Side-chain choices in a minibinder for methylglyoxal synthase

The target was bacterial methylglyoxal synthase: MKKQKKKTLALIAHDGKKALMVSFVRDHLETFKNFTLVGTGNTGRLIQAAGLKVTRRLSGPLGGDAQIAAEVATGKCQGVIFFRDPLGMHPHDPDISMLMRICDVHNVPLATNPATAELLITGLSHD

The starting minibinder was: GETPAERIQRYARNAVNNMPKDPTPEDSEEEHAAYEARAMELYREFREGFREYEAQREREARQ

Predicted starting complex, target first:
Amino acid sequence: MKKQKKKTLALIAHDGKKALMVSFVRDHLETFKNFTLVGTGNTGRLIQAAGLKVTRRLSGPLGGDAQIAAEVATGKCQGVIFFRDPLGMHPHDPDISMLMRICDVHNVPLATNPATAELLITGLSHD
Amino acid sequence: GETPAERIQRYARNAVNNMPKDPTPEDSEEEHAAYEARAMELYREFREGFREYEAQREREARQ
């Protein structure tokens, strides 16, 4: 019998994309059970309410995106799913830019839409 | 000199490694508030370091 430590995925939804995140999680529920899940405060709460065990990080106003970015940079997070309005302009969202750049610097997969997220969770589920 | 990745990791390690353990539902409201205050301080420092570094790189690229 083979046991592995579950990989950690961060789940973040901004700009009214929380319903999309919850729908995506429900559509792939059995796959998500293979991961340790973290989420920013409000996103984490909604995913917990959908029936998954999720460790909640700080809410966005308290710096939850920065907390997740730091966990990516230190190897504690192996993938990020981050849904936001792609046509939105948020000058007050420097944490989003930071998270994306840190994922690139540390070679951690980042999905910003459901099609990419499906590939990400499928890929990370394999040994 | 540090590389960009090394600098970012140093700021991140300072925040992550100095966080207290996650609180439990049994911890007091005071313990939860202390955790949040510490997290806000550590991750503000991380964010500020990263943004300062980005600004420096942008100034150098704009010469």

Every structure and binding outcome here came from computed models of the complex, and none was measured.

The likely effect of the first mutation, V16D, was weaker predicted binding. On the binder's first helix, valine had rested against target A70 and K76, but with aspartate the complex could not be modeled reliably. A charged carboxylate was probably a poor substitute for a nonpolar group over the target's alanine.

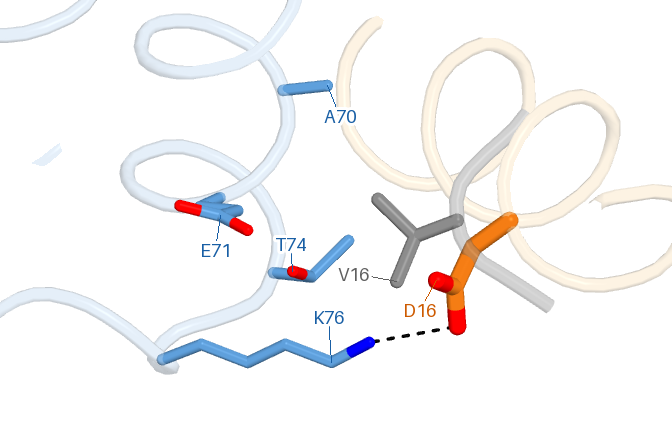
V16D is shown with the old side chain in gray, the new one in orange, and target A70, E71, T74 and K76 in blue. These views use one predicted model apiece and draw its polar contacts as dashes; some don't hold up in repeat predictions, and the text doesn't count them.

In round two, I'd call A12G a predicted winner, and it became the running best. Alanine on the first helix had packed against target A70, whereas glycine only grazed A70 and T74. Binder R51 gained a hydrogen bond to the target's P94 backbone, while binder Q9 lost one to the target's A73 backbone. Removing the methyl group may have let the helices settle differently.

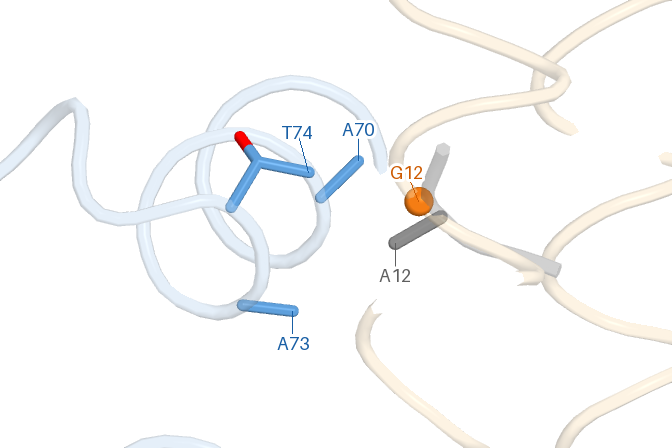
A12G is shown beside target A70, A73 and T74.

The modeled complex in round three suggested that I8Y loosened binding. Isoleucine on the first helix had nestled against target I102, V105 and H106, and tyrosine traded that packing for a hydrogen bond to H106. Binder Q9 and F46 gained packing, but binder A5 and R51 lost hydrogen bonds. In this setting, the gains apparently did not cover the losses.

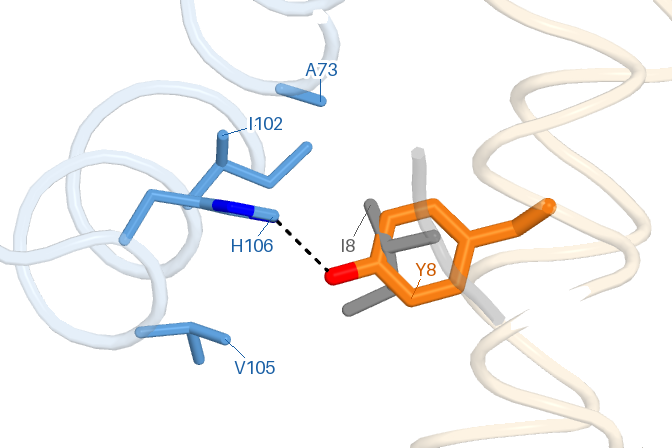
I8Y is shown with target A73, I102, V105 and H106.

Predicted affinity for the F46I variant, in round four, fell sharply. From the binder's second helix, phenylalanine had spanned a hydrophobic patch formed by target A69, A70, M98 and I102. Isoleucine gave no dependable binding arrangement. It is also hydrophobic, so the ring's reach and flat shape probably mattered.

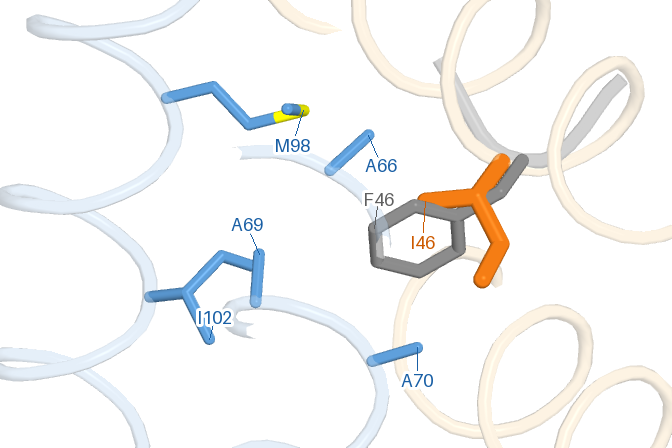
F46I is shown among target A66, A69, A70, M98 and I102.

In round five, modeled binding strength for Y43L seemed higher than for the running best, and the mutation was kept alongside A12G. Tyrosine on the second helix had touched target A66, Q67 and A70, while leucine lay against G63, A66 and Q67. A compact nonpolar side chain may have fitted better beside these small glycine and alanine residues. The gain came even though binder R51 let go of target P94, and binder V16 of target K76.

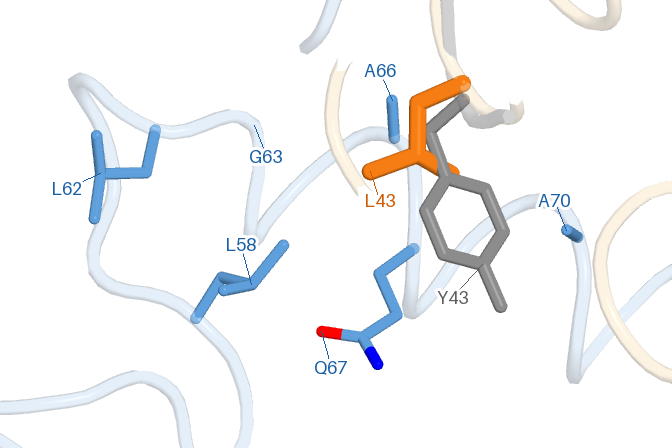
Y43L is shown with target residues including G63, A66, Q67 and A70.

Round six combined A39L, R47L and F50D, and the likely effect was much weaker predicted binding. All three sat on the second helix. A39 had only brushed target L58, but R47 had formed a salt bridge with target D95, and F50 had covered target M98, R101 and I102. The variant could not be placed with confidence. Removing a salt bridge and putting a charge against hydrophobic residues were both plausible costs, though this round could not separate the mutations.

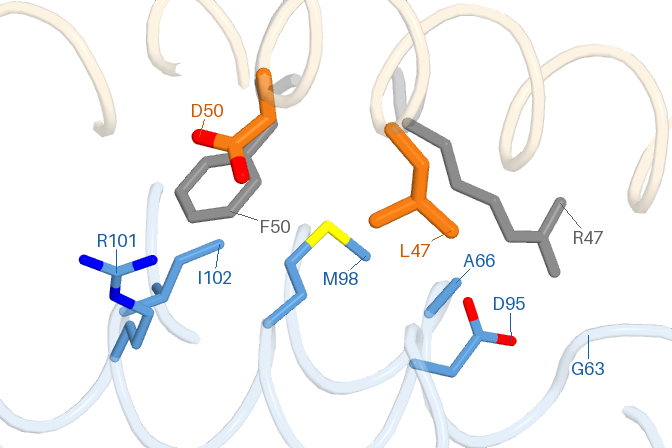
R47L and F50D are laid onto the earlier design's pose, near target D95, M98, R101 and I102.

Round seven tried I8Y with L43 now present, and I'd call it neutral for predicted binding, so it was not kept. Tyrosine again hydrogen-bonded to target H106, but this time also packed against target A73, I102 and H106. Binder Q9 regained its bond to the target backbone as A5 lost its own. The fuller packing may explain why the same mutation cost less here.

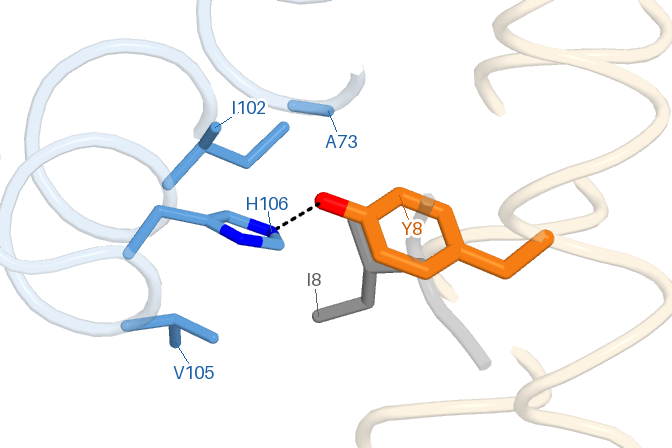
I8Y is shown against target A73, I102, V105 and H106.

In round eight, the modeled complex suggested that I8Y, D22E and Y35M together tightened binding, and all three entered the running best. Y8 leaned on target A73 and H106 and hydrogen-bonded to the histidine. In the binder's loop, D22 had skimmed target R57, and on the second helix Y35 had skimmed target L58 and Q67. Neither replacement held a steady contact, but binder M19 gained packing on target L58. Since I8Y alone had been neutral, one or both companions presumably helped indirectly.

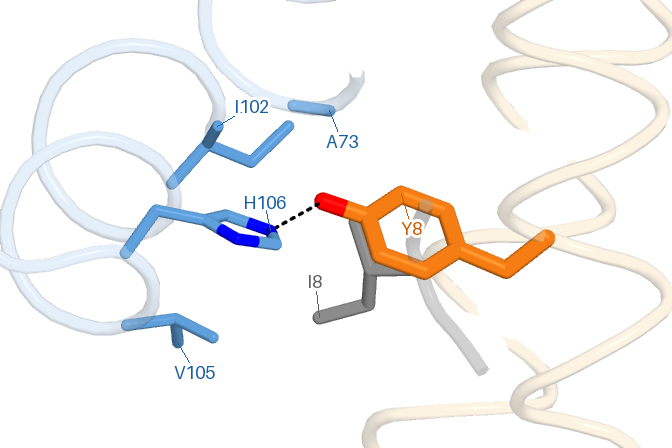
The I8Y mutation is shown near target A73, I102, V105 and H106.

Predicted affinity for V16K went down in round nine. Valine had been resting on target A70 and E71, while lysine reached E71 and T74 and left A70. With aspartate also unfavorable here, nonpolar cover for A70 seemed more useful than a charge of either sign.

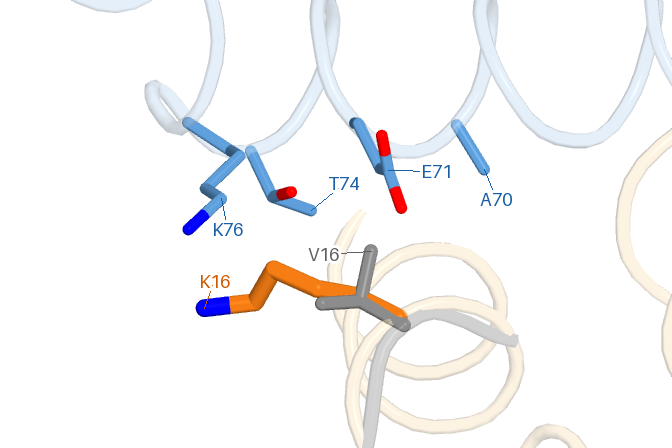
V16K is shown beside target A70, E71, T74 and K76.

In round ten, computed binding strength for V16A, L43R and Y53F together seemed lower than for the running best. A16 still touched target A70 and E71, and F53, on the second helix, still touched target V105. R43 gave up target Q67 and formed a salt bridge with target D95, while binder E22 gained hydrogen bonds to target S59. These contacts did not explain the decline, and no single mutation could be blamed.

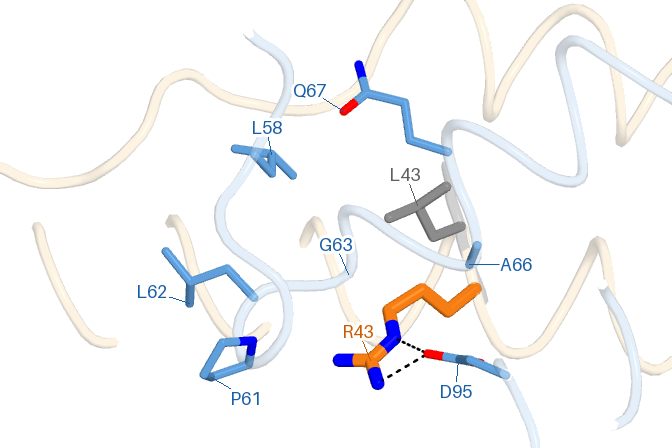
L43R is shown with target residues including G63, A66, Q67 and D95.

The likely effect of F50R, in round eleven, was far weaker predicted binding. Phenylalanine had lain across target M98, R101 and I102. Arginine still reached M98 and I102, but brought its positive charge close to that of R101, and binder Y53 lost touch with target V105. Repulsion probably compounded the loss of the nonpolar ring.

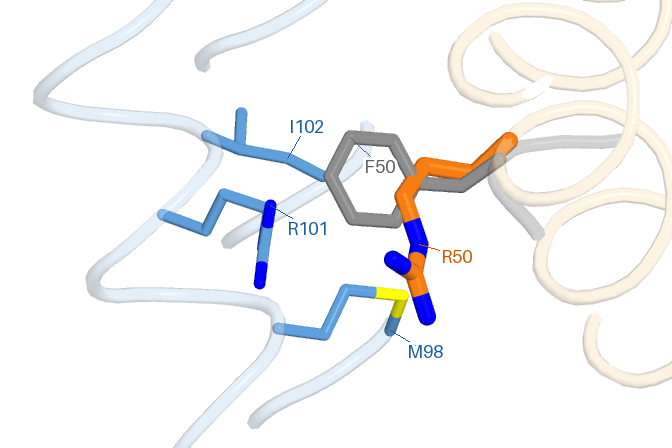
F50R is shown facing target M98, R101 and I102.

I'd call E22W, in round twelve, neutral for predicted binding, and the running best stood. Glutamate had lacked a steady partner, whereas tryptophan settled against target R57 and L58. Holding a large loop side chain in place may have cost about as much as the packing returned.

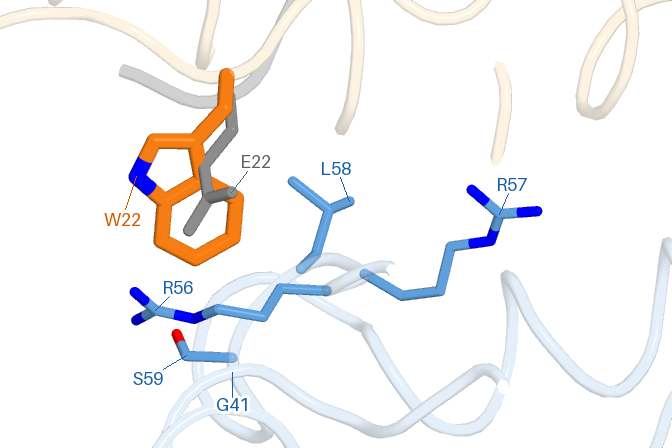
E22W is shown near target R56, R57, L58 and S59.

The modeled complex in round thirteen suggested that R13L left binding about the same, so it was not carried forward. On the first helix, arginine's glancing contact with target T74 became firmer packing with leucine. Binder Y53 meanwhile lost target V105, which may have offset any benefit.

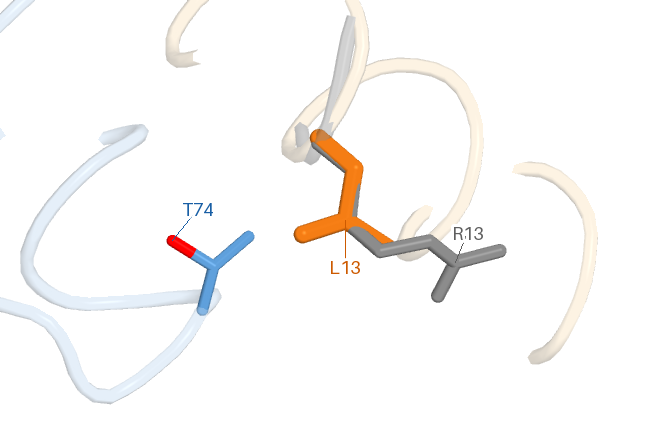
R13L is shown next to target T74.

Predicted affinity for E54W stayed about the same in round fourteen, and glutamate was retained. From the second helix, it had both packed against target R101 and formed a salt bridge with it. Tryptophan lay against R101 and target V105, apparently making up for the charge pair with a broader nonpolar surface.

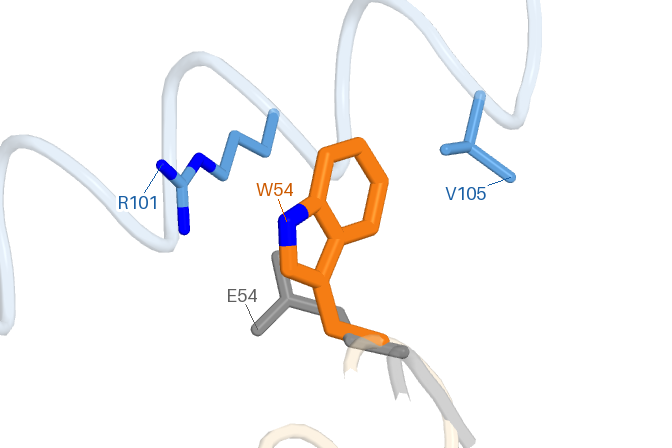
E54W is shown with target R101 and V105.

In round fifteen, modeled binding strength for M19R seemed lower than for the running best. The loop methionine had rested on target L58 and Q67. Arginine instead formed a salt bridge with target E71 and pressed against the positively charged target R57, while binder E36 lost contact with target L62. Repulsion and lost packing probably outweighed the new bridge.

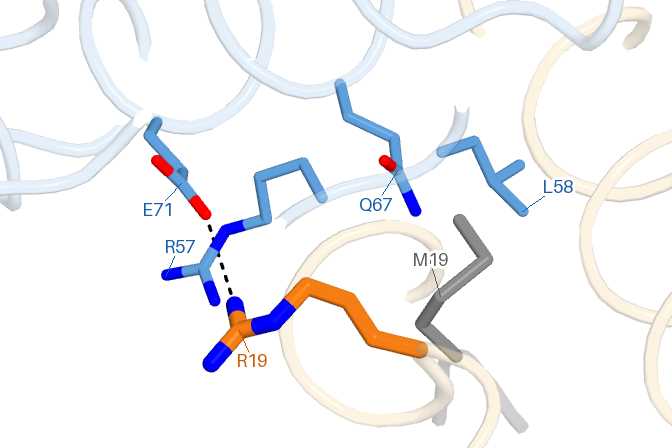
M19R is shown among target R57, L58, Q67 and E71.

The likely effect of R47Y, in round sixteen, was a large drop in predicted binding. Arginine had paired with target D95 and leaned on target M98. Tyrosine touched target A66 and M98 but could not supply the salt bridge, and binder F46 also lost its contact with M98. Unlike the charge pair at binder position 54, this one seemed hard to replace with aromatic packing.

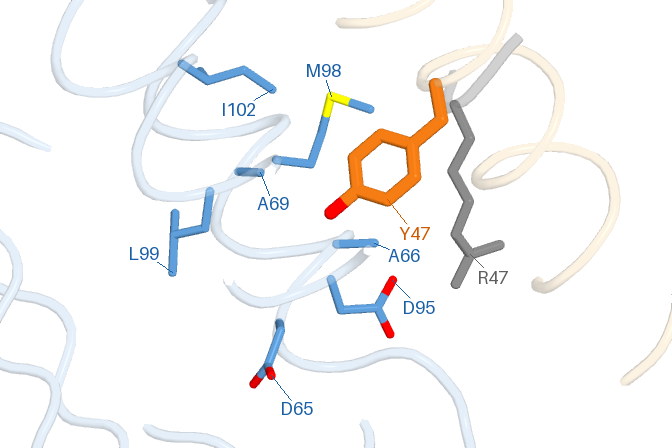
R47Y is shown with target residues including A66, D95 and M98.

In round seventeen, I'd call the binder mutation R57W neutral for predicted binding, and it was not kept. This second-helix arginine had scarcely reached target V105, and tryptophan found no lasting contact. The position probably lay too near the edge of the interface to matter much.

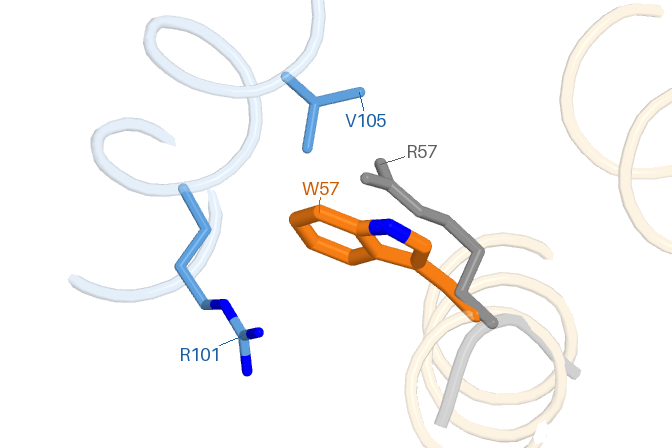
Binder R57W is shown near target R101 and V105.

The modeling in round eighteen suggested that F46D greatly loosened binding. Phenylalanine had been covering target A69, A70, A73, M98 and I102, and aspartate yielded no trustworthy placement of the binder. A short, charged side chain presumably could neither fill this hydrophobic patch nor shed its water cheaply.

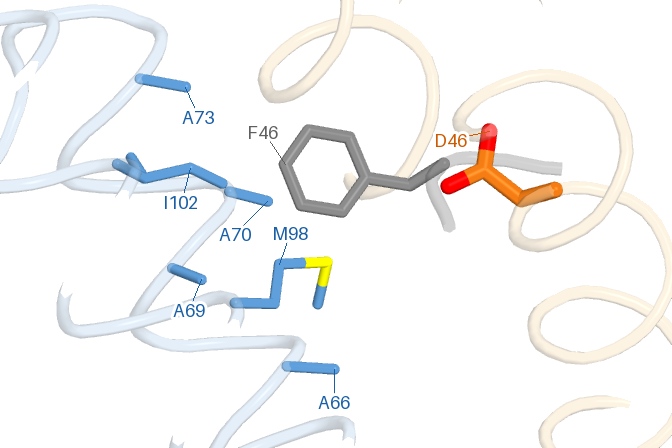
F46D is laid onto the earlier design's pose, near target A69, A70, A73, M98 and I102.

The best design overall was the round eight variant, which carried I8Y, A12G, D22E, Y35M and Y43L. It ranked far above the start in predicted binding, and its interface was modeled with confidence.

Its sequence was: GETPAERYQRYGRNAVNNMPKEPTPEDSEEEHAAMEARAMELLREFREGFREYEAQREREARQ

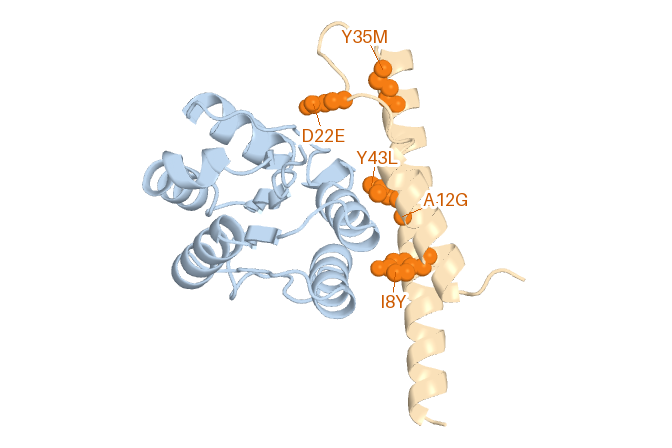
The whole final complex is shown with the target in pale blue, the binder in pale orange, and side chains that differ from the start as orange spheres.

Against this target, the predictions favored an interface carried by the binder's second helix. They favored phenylalanine at 46 over target A69, A70, A73, M98 and I102, phenylalanine at 50 over target M98, R101 and I102, arginine at 47 paired with target D95, and a compact leucine at 43 beside target G63, A66 and Q67. Elsewhere on the binder, they preferred glycine at 12, a nonpolar valine at 16 over target A70, and an uncharged methionine at 19 against target L58. Tyrosine at 8, bonded to target H106, was favored only in combination, while binder positions 13, 22, 54 and 57 tolerated the single mutations tried without improving.

The predictions disfavored giving up the rings at binder positions 46 and 50, losing the salt bridge at 47, putting a charge at 16, and placing arginine at 19 or 50, where it met the target's own R57 or R101.